Client: My target is a type-4 uracil-DNA glycosylase from Thermodesulfobacteriota, possibly just one domain: MTLAEIGEEVVVCRACDLHKQRIYPVVGRGPEKVRLMIVGDWLSAGEEGGLPPGQLFGVEQDRMLARMLSAINLPVEEVFIGNVIKCAVPAIVQPQAVHVQSCVSYLRRQIVALAPEAILAMGMVAARVILEKSQPLSRLRGRFHDFEAAPGVRIPVLATYHPTYLLQNPEMKAATWADLQLLARQLGLIPQK

The starting nanobody is: QVQLQESGGGLVQAGGSLRLSCAASGSISSDNVMTWYRQAPGKQREWVATMFAGGPAEYASSVEGRFTLSRDNAKNTVYLQMNSLKPEDTAVYYCNLRTFDDSYWGQGTQVTVSS

The two are predicted to dock like this:
Amino acid sequence: MTLAEIGEEVVVCRACDLHKQRIYPVVGRGPEKVRLMIVGDWLSAGEEGGLPPGQLFGVEQDRMLARMLSAINLPVEEVFIGNVIKCAVPAIVQPQAVHVQSCVSYLRRQIVALAPEAILAMGMVAARVILEKSQPLSRLRGRFHDFEAAPGVRIPVLATYHPTYLLQNPEMKAATWADLQLLARQLGLIPQK
Amino acid sequence: QVQLQESGGGLVQAGGSLRLSCAASGSISSDNVMTWYRQAPGKQREWVATMFAGGPAEYASSVEGRFTLSRDNAKNTVYLQMNSLKPEDTAVYYCNLRTFDDSYWGQGTQVTVSS
Repeated sequence: MTLAEIGEEVVVCRACDLHKQRIYPVVGRGPEKVRLMIVGDWLSAGEEGGLPPGQLFGVEQDRMLARMLSAINLPVEEVFIGNVIKCAVPAIVQPQAVHVQSCVSYLRRQIVALAPEAILAMGMVAARVILEKSQPLSRLRGRFHDFEAAPGVRIPVLATYHPTYLLQNPEMKAATWADLQLLARQLGLIPQK
Repeated sequence: QVQLQESGGGLVQAGGSLRLSCAASGSISSDNVMTWYRQAPGKQREWVATMFAGGPAEYASSVEGRFTLSRDNAKNTVYLQMNSLKPEDTAVYYCNLRTFDDSYWGQGTQVTVSS
């Protein structure tokens, strides 16, 4: 199944009750052939209730993500960016475990279709879903884990803090920077100006 | 704010050795990436070697086996040991420190390798 076919299913999805509050579907952004897949939790409207078009994690969160890619010299055309939850939701809506369970199959099928060299799971929701582990994010980050895409086929997964947490907790940037360096080495990236 | 100062450059005969130092003022955590670049007259700046947090180092193919990075965290200094120098290594050598948010450059140190 192609990314485009998965996206067509997402656009019309009614698998859980989030669609009743959905501002619009969020399939993800990137080419069909990438080195890295980046996964967040969901897109939430700001306090004003509106969303500029093209957002994946949020306005400031997407700016921080762009700085992260620049810092490790990873071109945006090598990256697919998406969320566990495929609905953009109002600020007062908090997706729950039942919504994640209903939506996660899209993410897993996207990972199989993309077959990236690595996955960066940003935040506890993405890390927990992809790794299927219950430990806190502070214990999951800082090393590679595996996602089994097929029997015997494993994709390296690195967990780190979500841009929303980093904006609110700048002291955690040092930990995420260490994680990004591990990712850069995994992908064979050399810092350049 | 971090300031970087390269030192240890000079004139050396082919086959000789030099050790460059990049000393940082301010806080250098072991979490930062330290990179050496070089630029010969009329040429583009060229990557030489990078030390990632925790100590792993990567080298350009033109210098691998001859150049070695090391770090002294107590002195906030990264070293580039350059052995078996060739005239082609003649350049101004710059160090760079990369943090999550910022990139800092030194002023450069001249290395000249005579034949």

How does it sit?

Consultant: Structures and binding outcomes here are all predictions, with no measured affinities behind them. Numbering runs sequentially along each chain, without an antibody scheme.

The nanobody covers a helical surface and the target's C-terminal loop. In CDR1, Val33 rests against target Trp177 and Gln181, while Asp31's backbone hydrogen-bonds to both. In CDR2, Phe52 and Pro56 meet target Arg185, and Ala53's backbone bonds to target Gln181. CDR3 places Arg98 and Phe100 against target Trp177 and pairs Asp101 with target Lys173. Framework residues Tyr37 and Trp47 reach the target's loop. This design is our initial baseline.

Client: What happens with Phe52→Ser?

Consultant: Phe52 lies against target Gln181, Arg185 and Pro191. The mutant scores far below the baseline and has no reliable pose. Serine is probably too small and polar to replace a ring spanning helix and loop.

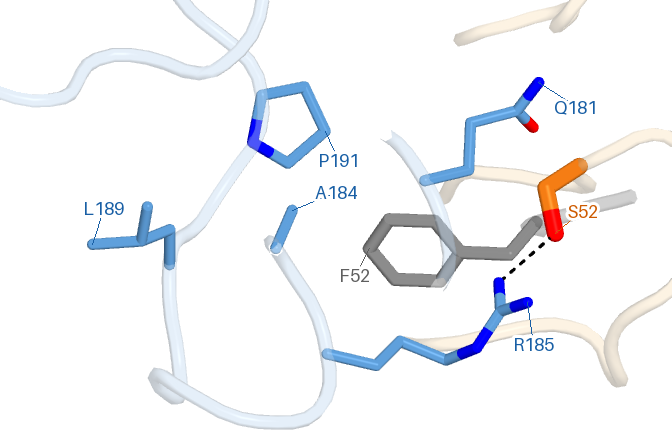
Phe52→Ser near target Gln181, Arg185 and Pro191, with the old side chain gray, the new one orange and target residues blue. These views use one predicted model apiece and draw its polar contacts as dashes; the text follows the consensus of the predictions, so the two can differ.

Client: And Asn32→Tyr/Arg98→Lys/Thr99→Gln?

Consultant: Asn32 and Thr99 only graze target Trp177, whereas Arg98 packs against it and target Ala71. Predicted affinity decreases sharply, and the model cannot place the nanobody confidently. Lysine keeps the charge but lacks arginine's flat guanidinium group, which might matter, though any of the mutations could be responsible.

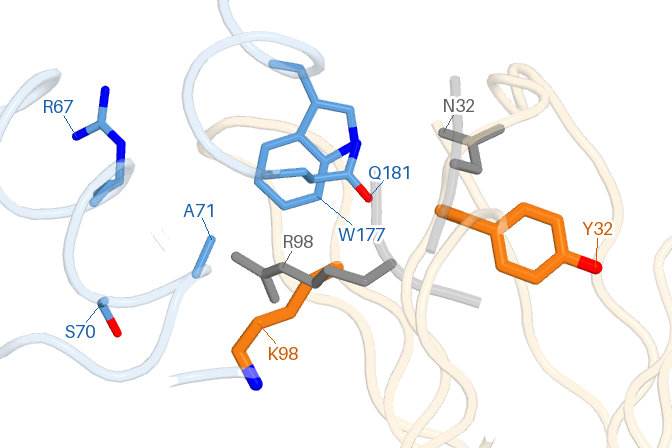
Arg98→Lys and Asn32→Tyr near target Ala71, Trp177 and Gln181.

Client: What about Thr35→Asp/Pro56→Asp/Arg98→Lys?

Consultant: Thr35 brushes target Pro191, Pro56 leans on target Arg185, and Arg98 meets target Ala71 and Trp177. The combination is predicted to impair binding severely, leaving the pose uncertain. Burying a carboxylate near the target's proline could be costly. Arg98→Lys recurs too, but neither mutant isolates it.

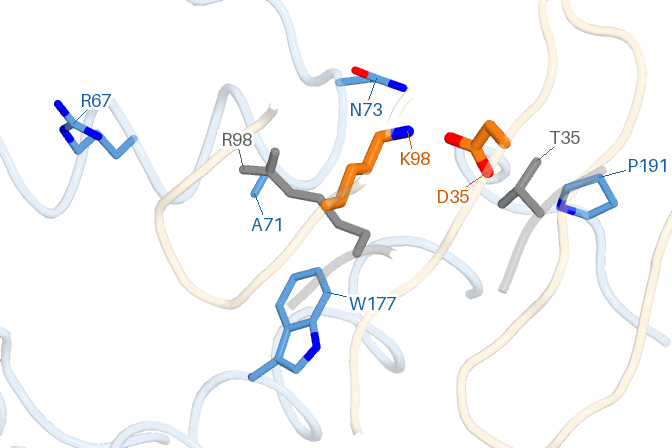
Arg98→Lys and Thr35→Asp near target Ala71, Trp177 and Pro191.

Client: How does Val33→Lys/Thr50→Tyr/Phe52→Tyr fare?

Consultant: Val33 touches target Trp177 and Gln181, Thr50 skims target Ile190, and Phe52 contacts target Gln181, Arg185 and Pro191. This mutant falls far below the baseline, with no trustworthy pose. Added charge and bulk may crowd a largely nonpolar patch, although the effects cannot be separated.

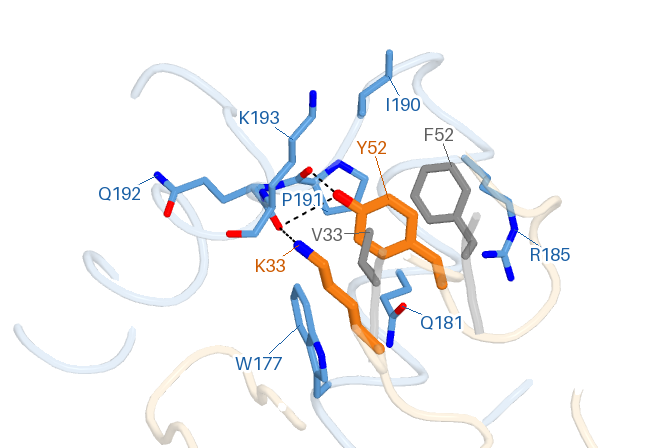
Phe52→Tyr and Val33→Lys near target Trp177, Gln181, Arg185 and Pro191.

Client: Suppose we make Phe52→Leu alone?

Consultant: That replaces the ring between target Gln181, Arg185 and Pro191. It is predicted to diminish binding greatly, and no dependable pose emerges. Since both leucine and serine fall short, the site seems to need the ring's breadth as well as its hydrophobicity.

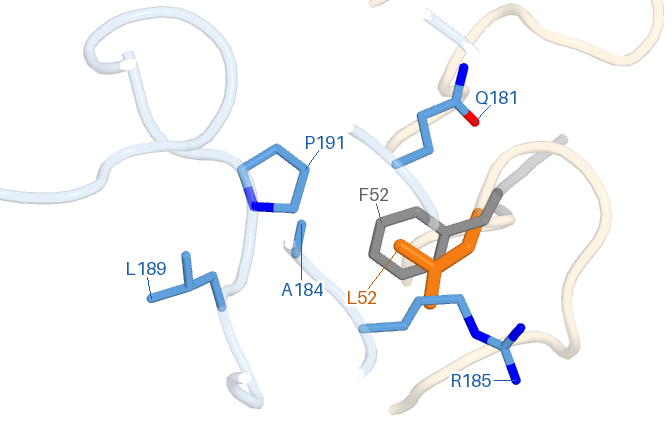
Phe52→Leu laid onto the earlier design's pose, near target Gln181, Arg185 and Pro191.

Client: What does Glu58→Phe do?

Consultant: Glu58, in CDR2, has no consistent contact with the target. Predicted affinity decreases steeply, and the pose becomes uncertain. The contacts don't explain this, though losing a negative charge near target Arg185 might contribute.

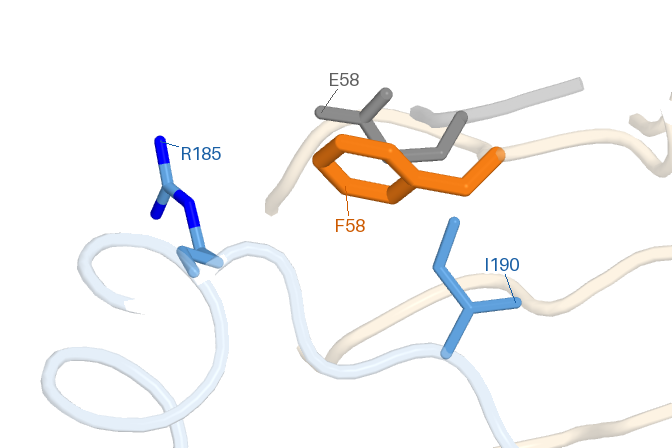
Glu58→Phe near target Arg185 and Ile190.

Client: And Val33→Leu/Pro56→Ala/Asp101→Thr?

Consultant: Val33 sits against target Trp177 and Gln181, Pro56 against target Arg185, and Asp101 forms a salt bridge with target Lys173. The mutant scores below the baseline and lacks a convincing pose. Threonine cannot keep that charge pair and alanine offers less surface, but neither is isolated as the cause.

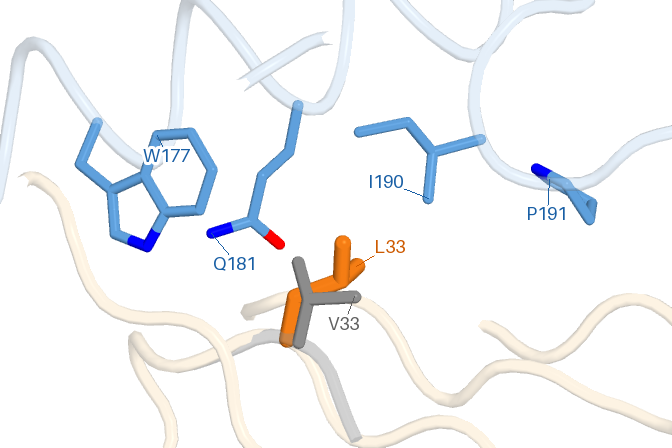
Val33→Leu near target Trp177, Gln181 and Pro191.

Client: What comes of Asp31→Gly/Val33→Asn/Phe100→Asp?

Consultant: Asp31's backbone and Val33 engage target Trp177 and Gln181. Phe100 nestles among target Met64, Met68, Lys173, Trp177 and Leu180. Together the mutations are predicted to impair binding heavily, with no settled pose. A carboxylate in that greasy pocket is the obvious suspect, though the CDR1 changes may also count.

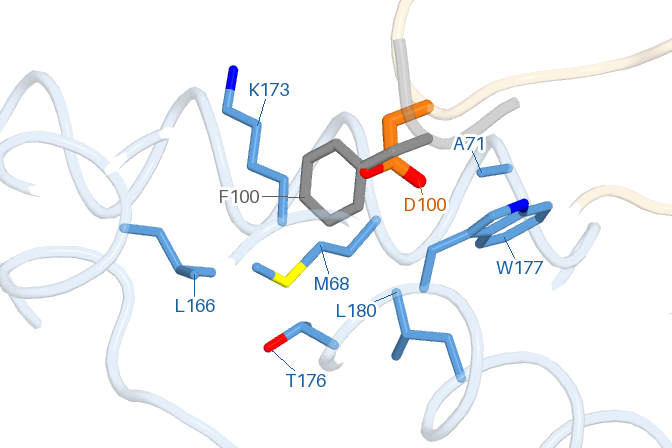
Phe100→Asp laid onto the earlier design's pose, near target Met68, Lys173, Trp177 and Leu180.

Client: What about Val33→Leu by itself?

Consultant: Valine here contacts target Trp177 and Gln181. The mutation is predicted to boost binding, so this mutant becomes the baseline. Leucine keeps both contacts and reaches target Pro191, probably filling space between helix and loop. Asp31 and Ala53 now touch target Ala178, and Phe100 touches target Leu166, although hydrogen bonds from Asp31 to target Trp177 and Tyr37 to target Pro191 disappear. The earlier decline with Val33→Leu therefore probably involved its companion mutations.

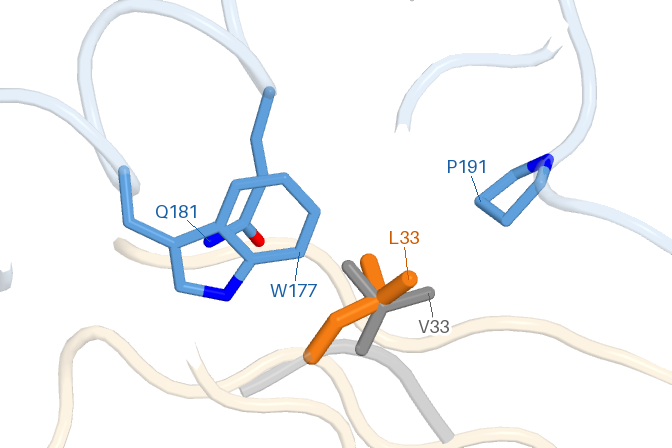
Val33→Leu near target Trp177, Gln181 and Pro191.

Client: On that baseline, how is Arg98→Trp?

Consultant: Arg98 lies against target Ala71 and Trp177, with a backbone hydrogen bond to the latter. Predicted affinity decreases markedly, and no confident placement results. A rigid indole may not fit where a slender, flexible arginine does.

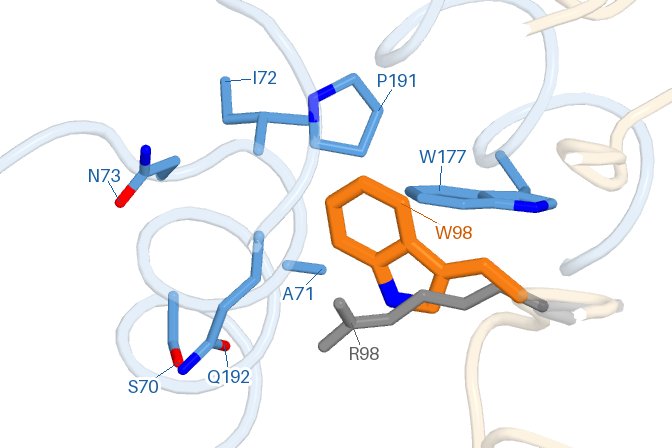
Arg98→Trp laid onto the earlier design's pose, near target Ala71, Trp177 and Gln192.

Client: And Phe52→Leu, now that Leu33 is present?

Consultant: Phe52 still touches target Gln181, Arg185 and Pro191. The mutant scores well below the baseline. Leu52 keeps target Arg185 and picks up Ile190 but loses the other two. Leu33 slips from target Pro191 to Ile190, Trp47 does the reverse, and Arg98 loses its packing against target Trp177 while bonding to target Ala71's backbone. The ring appears to hold the surrounding contacts in register.

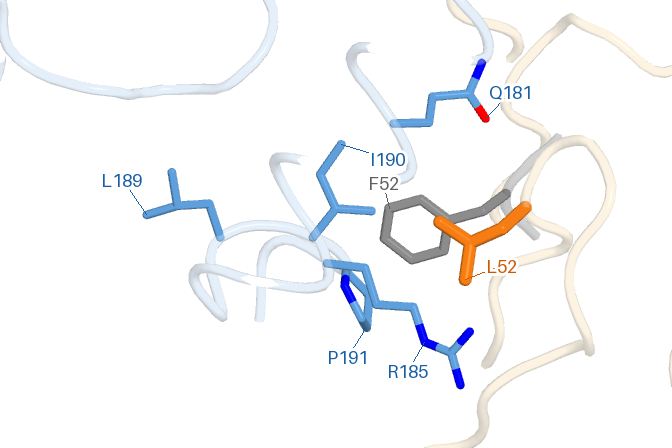
Phe52→Leu near target Gln181, Arg185, Ile190 and Pro191.

Client: What is the prediction for Thr99→Met?

Consultant: Thr99, in CDR3, makes only glancing contact with target Trp177. The change is predicted to diminish binding strongly, and the pose is unresolved. So faint a contact explains little; perhaps the short, branched threonine helps shape the loop.

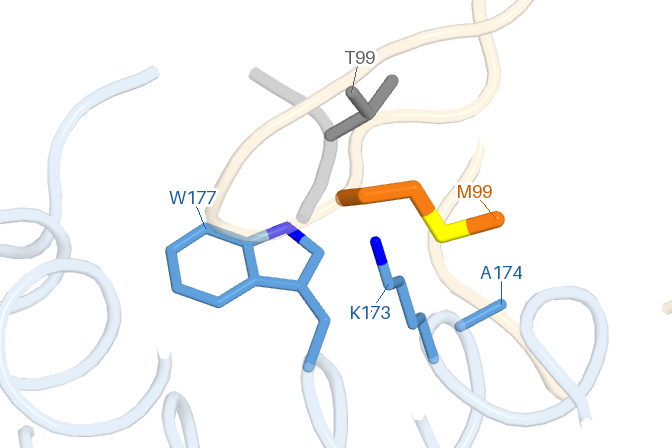
Thr99→Met near target Lys173, Ala174 and Trp177.

Client: How about Asn32→Asp/Leu33→Met/Pro56→Ile?

Consultant: Asn32 grazes target Trp177 and Gln181, Leu33 contacts both plus target Pro191, and Pro56 rests on target Arg185. Predicted affinity increases, and all three mutations enter the baseline. Met33 and Ile56 keep their predecessors' partners, while Asp32 brushes only target Trp177. Flexible methionine may fit more snugly, or isoleucine may better cover the arginine's nonpolar stem, but the contacts don't single out a cause.

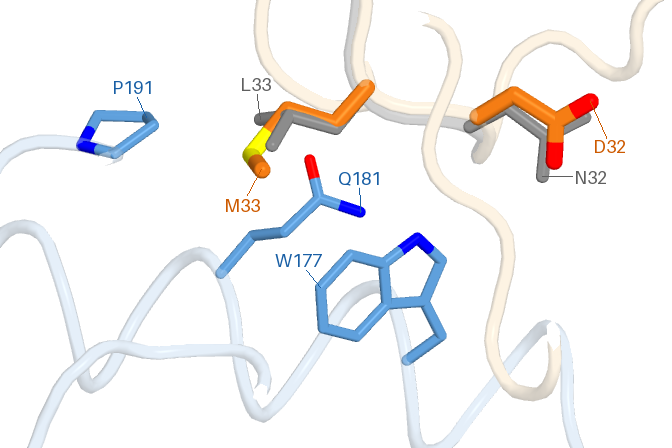
Leu33→Met and Asn32→Asp near target Trp177, Gln181 and Pro191.

Client: What follows from Thr99→Leu?

Consultant: Threonine still sits just within reach of target Trp177. This mutant lands far below the baseline. Leucine packs against target Ala174 and Trp177, but the pose shifts. Met33 and Glu58 engage target Lys193, and Arg98 bonds to target Gln192. Meanwhile Asp31 loses its bond to target Gln181, and target Arg185 loses both Phe52's packing and a salt bridge that Glu58 makes in this baseline. As with methionine, extra bulk seems to disturb the fit.

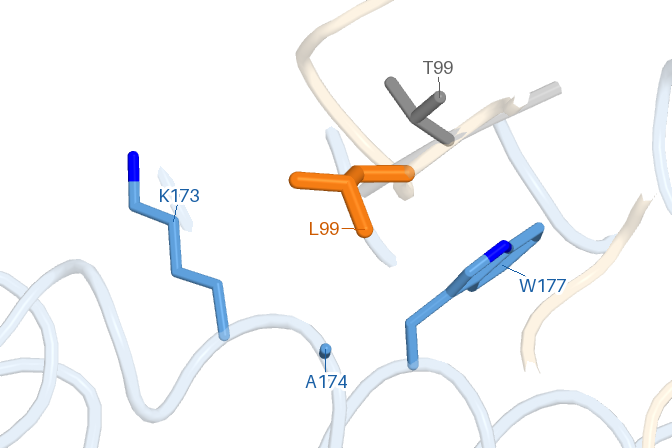
Thr99→Leu near target Lys173, Ala174 and Trp177.

Client: And Asp31→Ser?

Consultant: Asp31 touches target Ala174, and its backbone bonds to target Gln181. The mutation is predicted to improve binding and joins the baseline. Serine retains both interactions and restores the backbone hydrogen bond to target Trp177. A smaller, uncharged side chain probably lets CDR1 settle closer to the helix.

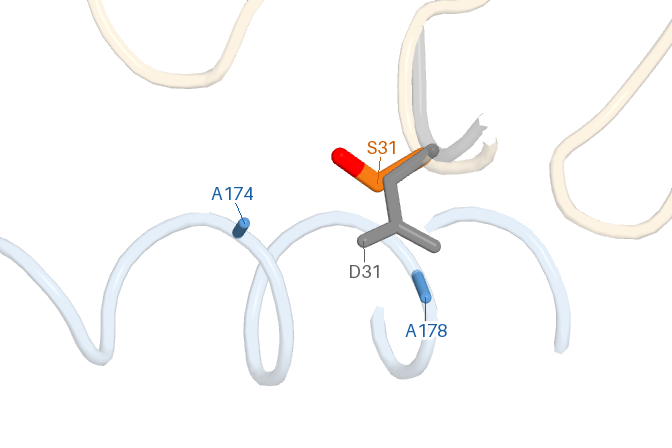
Asp31→Ser near target Ala174 and Ala178.

Client: What happens with Arg98→Ile?

Consultant: Arg98 now reaches target Ala71, Trp177 and Gln192, and its backbone bonds to that tryptophan. Predicted affinity decreases substantially. Isoleucine preserves the packing and bond with target Trp177 but loses the other two partners, while framework Arg45 picks up target Lys193. Together with the tryptophan mutant, this suggests the position needs a long, flexible reach.

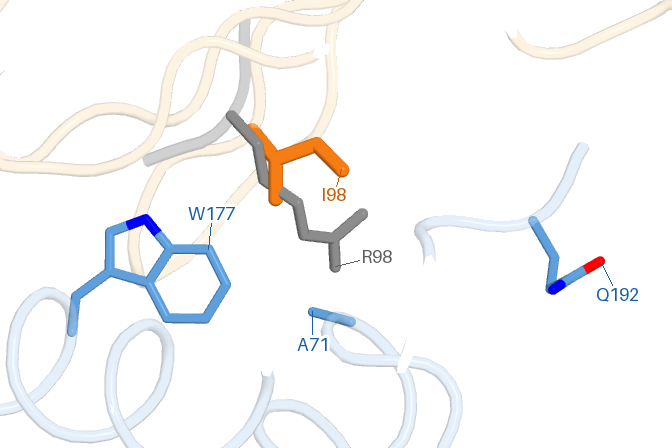
Arg98→Ile near target Ala71, Trp177 and Gln192.

Client: Which design is best overall?

Consultant: The one carrying Asp31→Ser/Asn32→Asp/Val33→Met/Pro56→Ile. It scores far above the start, with a confidently predicted interface: QVQLQESGGGLVQAGGSLRLSCAASGSISSSDMMTWYRQAPGKQREWVATMFAGGIAEYASSVEGRFTLSRDNAKNTVYLQMNSLKPEDTAVYYCNLRTFDDSYWGQGTQVTVSS

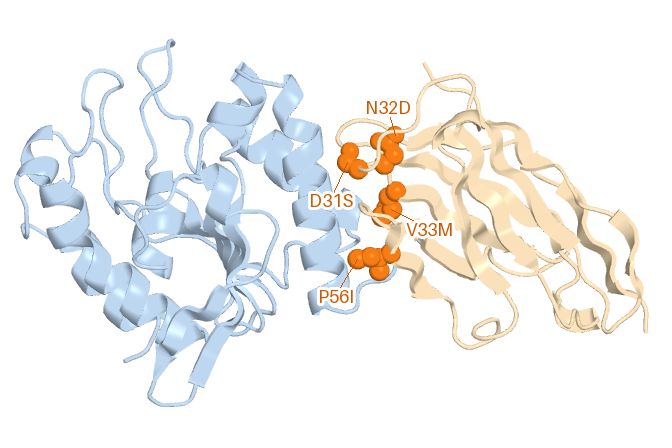
The whole final complex, with the target pale blue, the binder pale orange and side chains that differ from the start as orange spheres.

Client: So what does this target want from a binder?

Consultant: The predictions favor close packing around target Trp177, Gln181, Arg185 and Pro191. On the nanobody, that means phenylalanine at 52, leucine or methionine at 33 to span helix and loop, and a small serine at 31 whose backbone bonds to the helix. Arg98 supplies reach, and Thr99 is best left compact.

The best model also seats Phe100 among target Met64, Met68, Leu166 and Trp177, and holds the target's loop with Tyr37, Trp47 and Thr50. Ile56 covers target Arg185. Glu58 pairs with that arginine, and Asp101 with target Arg67 and Lys173. Support for the choices at 56, 100 and 101 is less direct, since they change only in combinations.

The predictions argue against shrinking Phe52, swapping Arg98 for a rigid or shorter hydrophobic residue, enlarging Thr99, or trading Glu58's charge for a ring. More tentatively, they disfavor charged side chains in the nonpolar sites at 33 and 100.